The target is corrinoid adenosyltransferase from Bacteroidota.

Target sequence: MGKGKKIYTHTGDQGETSLIGGQRVPKSHEKIEAYGTLDELNAFTGLVIDLCNDMPTKEFLMLIQQKLFAVESLFAAASSEFQKDLLGVYENDIEMLEREIDRMNEVLPQLNSFILPAGHPSISSAHVARTVCRRAERCMVRAFSGSEQELAALKFINRLSDFFFVLARKFAFDLNIPEIPWPANK

Starting minibinder: GVDRFLAILSKLGGPARVDQFLRFQIREFQQALASGKLSPKERREVEEKLRYAQAAYREFKRQNQ

Backbone model:
Amino acid sequence: MGKGKKIYTHTGDQGETSLIGGQRVPKSHEKIEAYGTLDELNAFTGLVIDLCNDMPTKEFLMLIQQKLFAVESLFAAASSEFQKDLLGVYENDIEMLEREIDRMNEVLPQLNSFILPAGHPSISSAHVARTVCRRAERCMVRAFSGSEQELAALKFINRLSDFFFVLARKFAFDLNIPEIPWPANK
Amino acid sequence: GVDRFLAILSKLGGPARVDQFLRFQIREFQQALASGKLSPKERREVEEKLRYAQAAYREFKRQNQ
């Protein structure tokens, strides 16, 4: 008994990566969408900083902004030796996020349900940054050209959305604001 | 060269953002070299990156003064 049939095709291999309204678009368009969305994420990270009162957290977020600029620059560059020199992020940057997530989680209660993304401007701004991270990741996947630097950047952005989720919870904890579960199961 | 690298950065950010980023990169490389944690190969690679970043920053300052 053979497994010989595939249902996929090789359409799109000609430097086009996506269908928008049933049309293919060039890779350059997808790269512009990716670094534009990363720039938006960087701006919302700035909003989180401005609404935050904790200096260590502000300093960490400012470091994140520098890493975001490196990722933006990677996606703005033509595929060239510049991607290998100073652009992008590294595995240590992903580990940095993981360590900070774990540190915050040490004081947070376990979740038994989904929570509403609201309660205070610092909380909601962190959730906005989280959702923009997720959109940036989708744009980066569509723009992906296969480099190791782009793969590391994708991993970083993926983890960054988890970081903003946990950060929003940490803001609620620090402000003594109750998190509102979905469904309301009290 | 550094001119092409600076052109990419300037496409994405104004002078203040580019200044901040280049200073950040230089600091990171200097801290890595001071850590004592780099292998001889890693040290050479970071030293080369630091020289490149410092050259880029000198050119950036020239262009923006």
């Amino acid at each position: 008994m053979g497994k010989g049939k595939k249902i996929y095709t090789h359409t799109g291999d000609q430097g086009e990566t996506s269908l928008i309204g049933g049309q293919r678009v060039p890779k350059s368009h997808e790269k512009i969408e990716a670094y534009g969305t990363l720039d938006e994420l960087n701006a919302f990270t700035g909003l989180v900083i401005d609404l935050c009162n904790d200096m260590p957290t502000k300093e960490f977020l400012m470091l994140i902004q520098q890493k975001l600029f490196a990722v933006e620059s990677l996606f703005a560059a033509a595929s060239s030796e510049f991607q290998k020199d100073l652009l992008g992020v590294y595995e240590n940057d992903i580990e940095m996020l993981e360590r900070e997530i774990d540190r915050m989680n040490e004081v947070l209660p376990q979740l038994n349900s989904f929570i509403l993304p609201a309660g205070h401007p610092s909380i909601s701004s962190a959730h906005v940054a989280r959702t923009v991270c997720r959109r940036a990741e989708r744009c980066m996947v569509r723009a992906f050209s296969g480099s190791e630097q782009e793969l590391a950047a994708l991993k970083f952005i993926n983890r960054l959305s988890d970081f903003f989720f946990v950060l929003a919870r940490k803001f609620a904890f620090d402000l003594n604001i109750p998190e509102i579960p979905w469904p309301a199961n009290k | 060269g550094v001119d092409r690298f600076l052109a990419i950065l300037s496409k994405l950010g104004g002078p203040a953002r580019v200044d901040q980023f280049l200073r950040f990169q230089i600091r990171e490389f200097q801290q890595a070299l001071a850590s004592g944690k780099l292998s001889p190969k890693e040290r050479r690679e970071v030293e080369e990156k630091l020289r490149y970043a410092q050259a880029a920053y000198r050119e950036f300052k020239r262009q923006n003064q």

All structures and binding changes here are computational predictions, not measurements.

The first mutant, F21Y, gives a predicted gain and becomes the incumbent. In the binder's second helix, F21 rests against the target's F69 and A70; tyrosine keeps that packing and also reaches Q66. Elsewhere, binder G1 gains a backbone hydrogen bond and R4 a salt bridge, both to target D85. Target L86 picks up binder I8 but loses its contacts with Q25, F29 and K49. The gain may owe as much to this rearrangement as to the added hydroxyl.

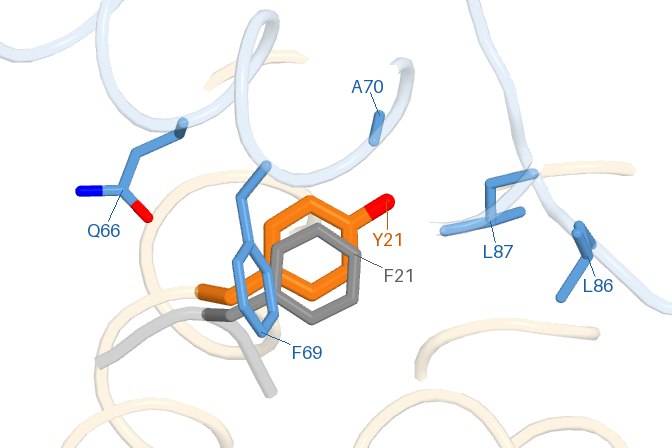
F21Y beside target Q66, F69, A70, L86 and L87, with the old side chain in gray, the new one in orange and target residues in blue. In every panel, a dashed line is a polar contact in that particular model; the text counts only contacts that most of the models share.

With Y52F, the modelled interaction gets weaker. In the incumbent, Y52 of the third helix lies against target D85 and hydrogen-bonds to its backbone. Phenylalanine keeps the packing but has no hydroxyl to make the bond, which probably explains the loss. Binder I8 also loses contact with target A76, and a new hydrogen bond from binder K49 to target Y90 does not compensate.

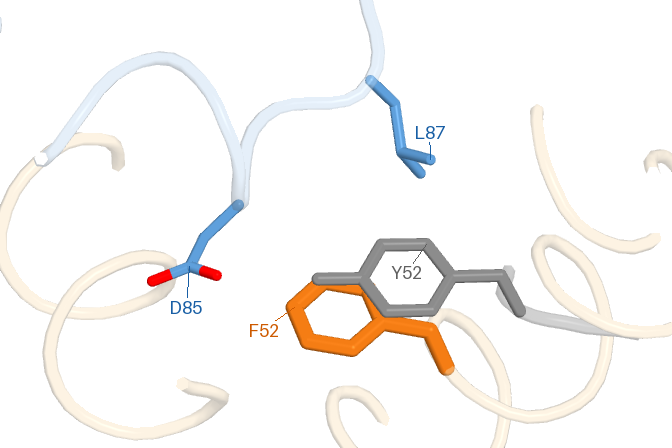
Y52F with target D85 and L87.

E28L ranks far worse. The second-helix glutamate forms a salt bridge with target K67, although it also sits near the like charge of D93. Leucine removes both interactions and hardly reaches K67, so the bridge appears to be worth more than the repulsion costs. Binder I8 and K11 also lose their contacts with target A76, while Y21 gains a hydrogen bond to the backbone of target L87.

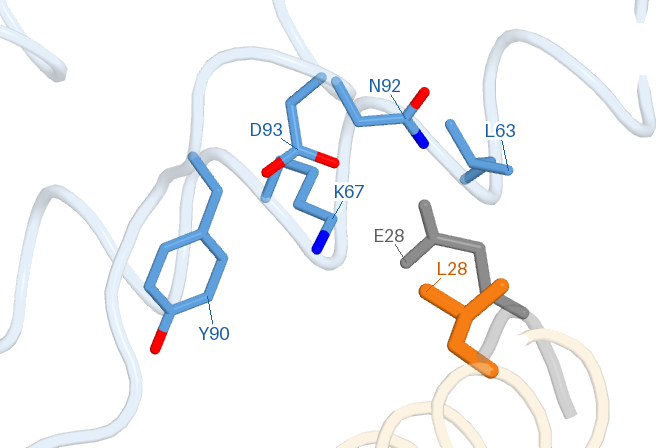
E28L among target L63, K67, Y90, N92 and D93.

L12W brings a large predicted loss. L12, in the binder's first helix, nestles among target Y35, F69, E72, S73 and A76. The tryptophan mutant has no reliable docked structure, so its contacts cannot be read. A likely reason is that a site enclosing leucine has no room for a rigid double ring.

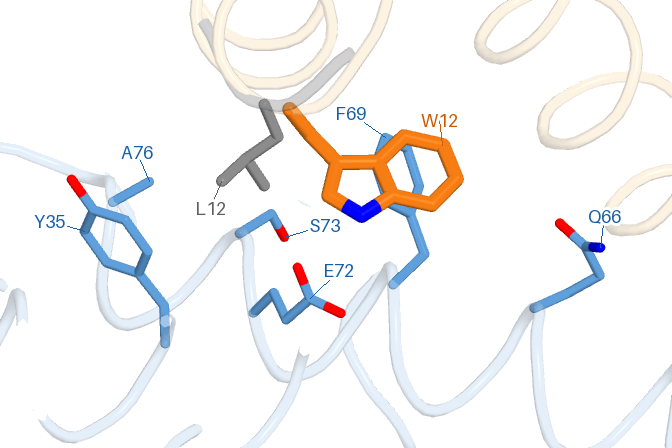
L12W laid onto the incumbent's pose, with target Y35, F69, E72, S73 and A76.

Y21W makes the modelled interaction much weaker. Tyrosine here lies against target Q66, F69 and A70, whereas with tryptophan the binder cannot be placed with confidence. Since both phenylalanine and tyrosine are accommodated, this patch of target helix seems to suit a single aromatic ring and not the broader indole.

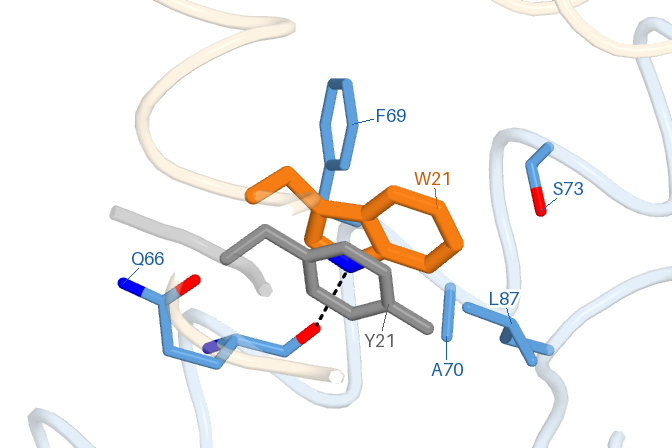
Y21W near target Q66, F69, A70, S73 and L87.

The mutant I8V ranks far below the incumbent. From the first helix, I8 contacts target S73, A76, A77 and L86, spanning helix and loop residues. Valine is only one carbon smaller, yet the binding mode becomes uncertain. Isoleucine's extra reach may be needed to fill the space beside these mostly small target side chains.

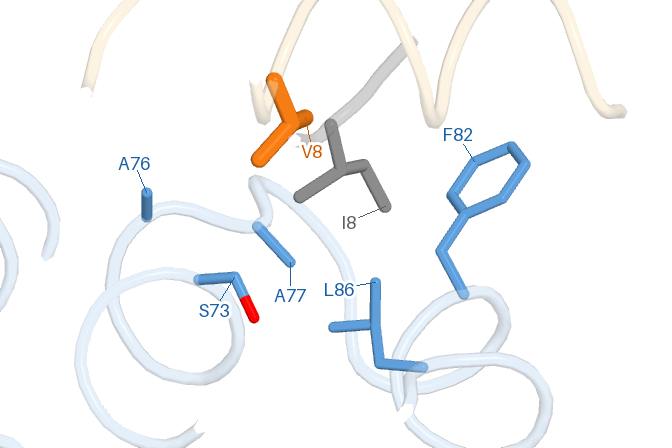
I8V with target S73, A76, A77, F82 and L86.

For R17Y, the predicted loss is large. R17, in the second helix, lies against target F69, and the tyrosine mutant yields no trustworthy arrangement of the complex. Arginine can lay a long, flexible chain along an aromatic ring while leaving its charged tip free for polar partners. A stiff, neutral ring may be unable to do the same job.

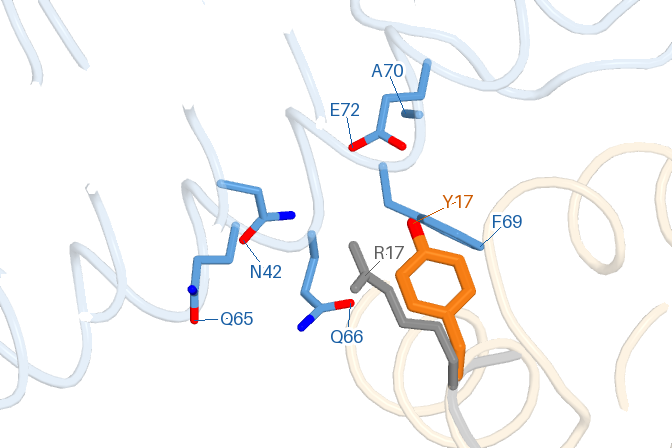
R17Y laid onto the incumbent's pose, with target Q65, Q66, F69, A70 and E72.

G1N strengthens the modelled interaction and joins F21Y in the incumbent. This residue sits in the loop at the binder's N-terminus, and both glycine and asparagine hydrogen-bond to target D85 through their own backbone. No new contact appears, so the contacts do not explain the gain. Asparagine often caps the start of a helix and might steady this end of the binder, but that is conjecture.

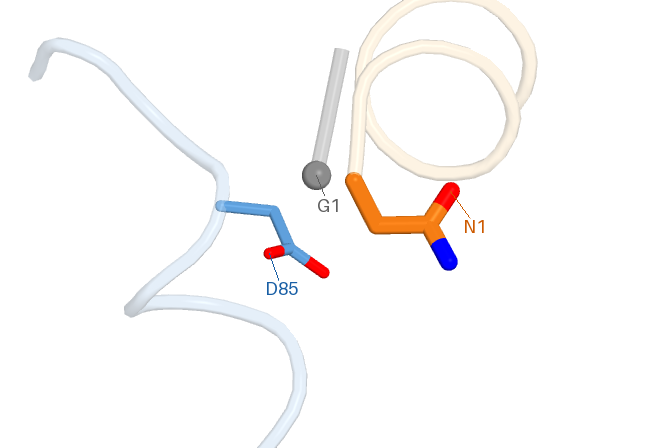
G1N next to target D85.

I8N ranks far worse. Isoleucine's packing against target S73, A76, A77 and L86 gives way to a complex with no dependable pose. Asparagine brings a polar amide to a largely nonpolar site, where it would probably shed water without finding good partners. Together with I8V, this suggests that the position needs both isoleucine's size and its hydrophobicity.

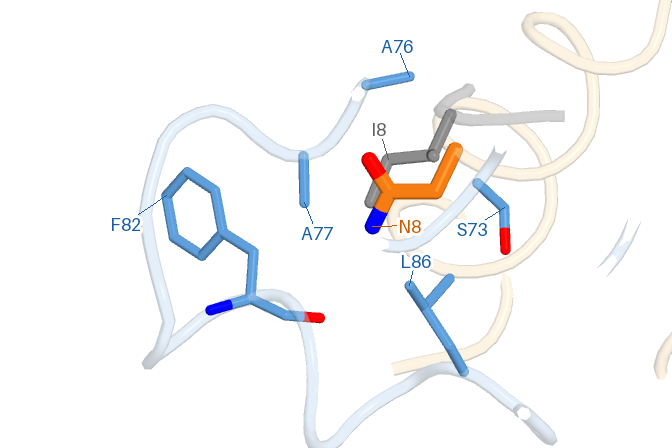
I8N laid onto the incumbent's pose, with target S73, A76, A77, F82 and L86.

The substitution N1Q produces a large predicted loss. Glutamine still touches target D85, but the backbone hydrogen bond made by both glycine and asparagine is gone. The longer side chain may shift the terminus out of bonding position. Binder Q20 gains a hydrogen bond to target Q66, which does not make up the difference.

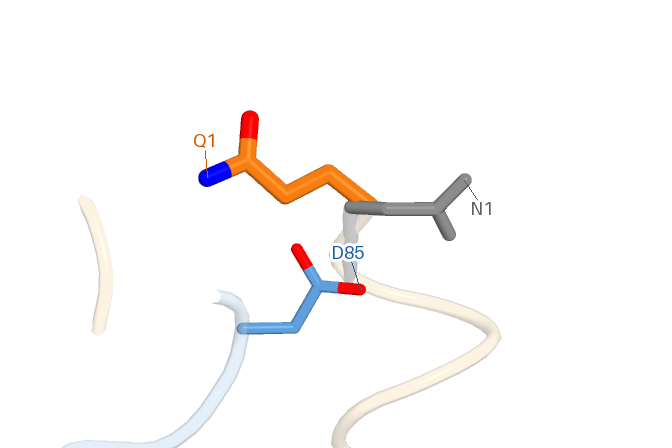
N1Q and target D85, with the incumbent laid onto the mutant's pose.

With Q20Y, the modelled interaction becomes much weaker. Q20 extends from the second helix to rest against target Q66, pairing two flexible, polar side chains. The tyrosine mutant has no convincing docked position, leaving the cause unclear. Its ring may be too bulky or too rigid for this spot.

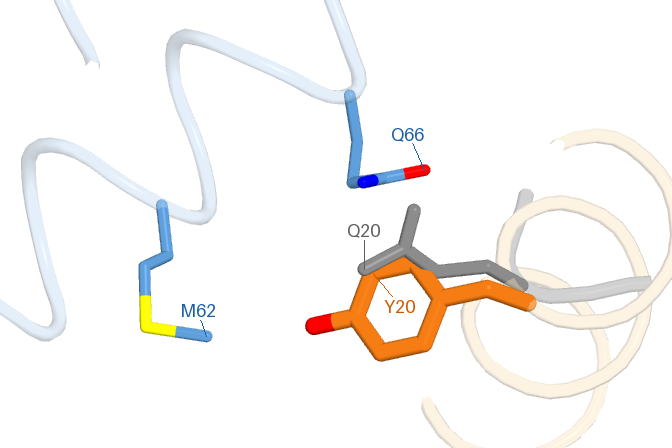
Q20Y with target M62 and Q66.

Y52F, now made on the incumbent carrying G1N/F21Y, ranks far worse. As before, the ring stays against target D85 and the hydrogen bond to that residue's backbone disappears. This time no other contact changes, which points more directly to the hydroxyl. The contacts do not show why the penalty is larger on this background.

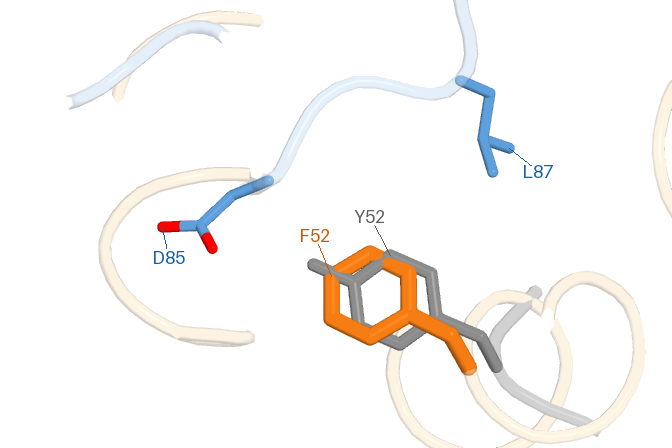
Y52F in the G1N/F21Y background, with target D85 and L87.

A53V yields a predicted gain and is carried forward. Alanine at this third-helix position only grazes L87, in a target loop, whereas valine packs against it. The two added methyl groups plausibly close a small gap and bury more of the leucine's nonpolar surface, while the other contacts stay as they were.

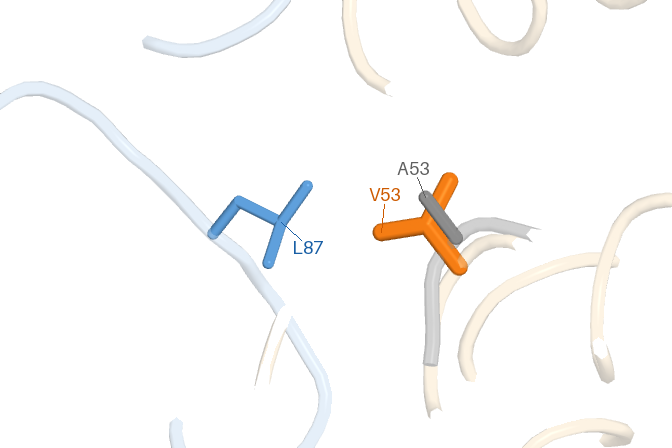
A53V beside target L87.

On the G1N/F21Y/A53V incumbent, L12W again weakens the modelled interaction greatly. Leucine still sits among target Y35, F69, E72, S73 and A76, and tryptophan again leaves the binder's placement unresolved. The substitutions adopted since the earlier attempt lie elsewhere and presumably make no extra room here.

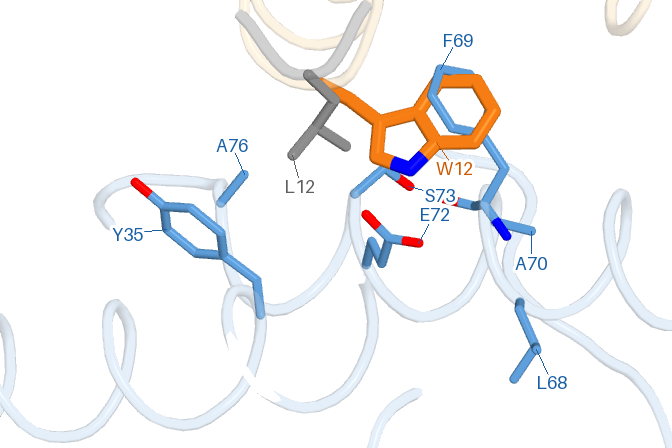
L12W laid onto the G1N/F21Y/A53V pose, with target Y35, F69, E72, S73 and A76.

F5Y ranks worse, and the incumbent stays. Both rings pack from the first helix against target L86 and L87. Nearby, binder K49 gains contact with L87, and binder Y21 replaces Q20 against target Q66. These shifts offer no clear explanation, but the added hydroxyl finds no hydrogen bond on the target and may be costly to hold beside two leucines.

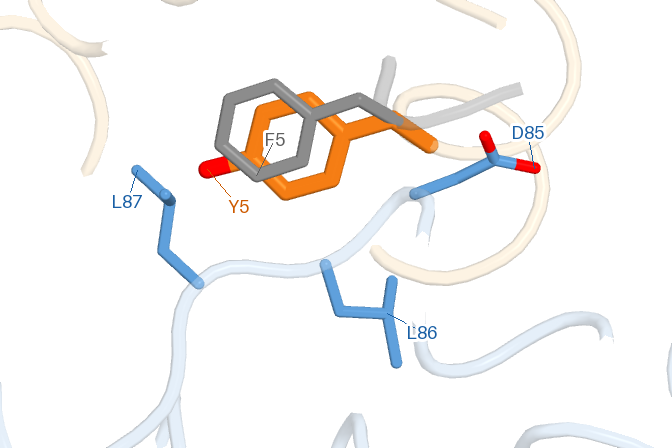
F5Y with target D85, L86 and L87.

The best design overall is G1N/F21Y/A53V, which ranks far better than the starting minibinder and has a confidently predicted interface.

Final sequence: NVDRFLAILSKLGGPARVDQYLRFQIREFQQALASGKLSPKERREVEEKLRYVQAAYREFKRQNQ

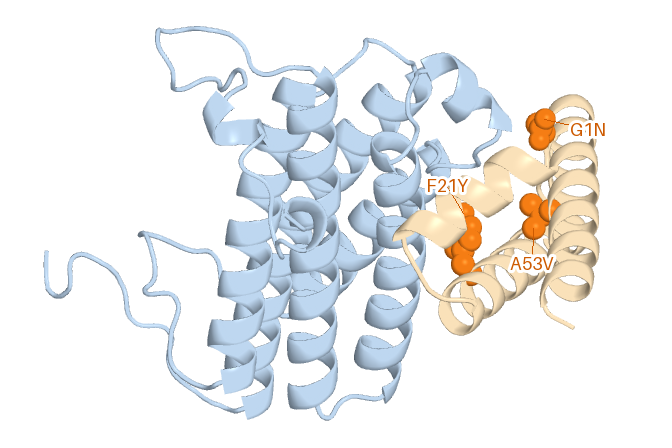
The final complex, with the target in pale blue, the binder in pale orange and the side chains that differ from the start as orange spheres.

Against the target's helical surface around F69, S73 and A76, the predictions favor closely fitted hydrophobic side chains: isoleucine at binder position 8, leucine at 12 and a single aromatic ring at 21, with tyrosine ahead of phenylalanine. Binder L9 and F24 add packing on target F69 and on L63, Q66 and K67, respectively, though neither is varied here. Flexible polar residues are preferred to tyrosine at 17 and 20. In the final model, R17 lies on target F69 and hydrogen-bonds to Q66 and the backbone of Q65, while Q20 rests on Q66. Glutamate at 28 supplies the charge partner for target K67.

Around target D85, the predictions favor specific polar contacts: a backbone hydrogen bond from binder position 1, where asparagine does best, and the hydroxyl of Y52, accompanied by the salt bridge from R4. The neighboring target leucines, L86 and L87, suit nonpolar partners, with phenylalanine at 5 against both and valine at 53 against L87.

The changes predicted to weaken binding, and so to be avoided, are tryptophan at 12 or 21, a smaller or polar residue at 8, tyrosine at 5, 17 or 20, glutamine at 1, and removal of either the charge at 28 or the hydroxyl at 52.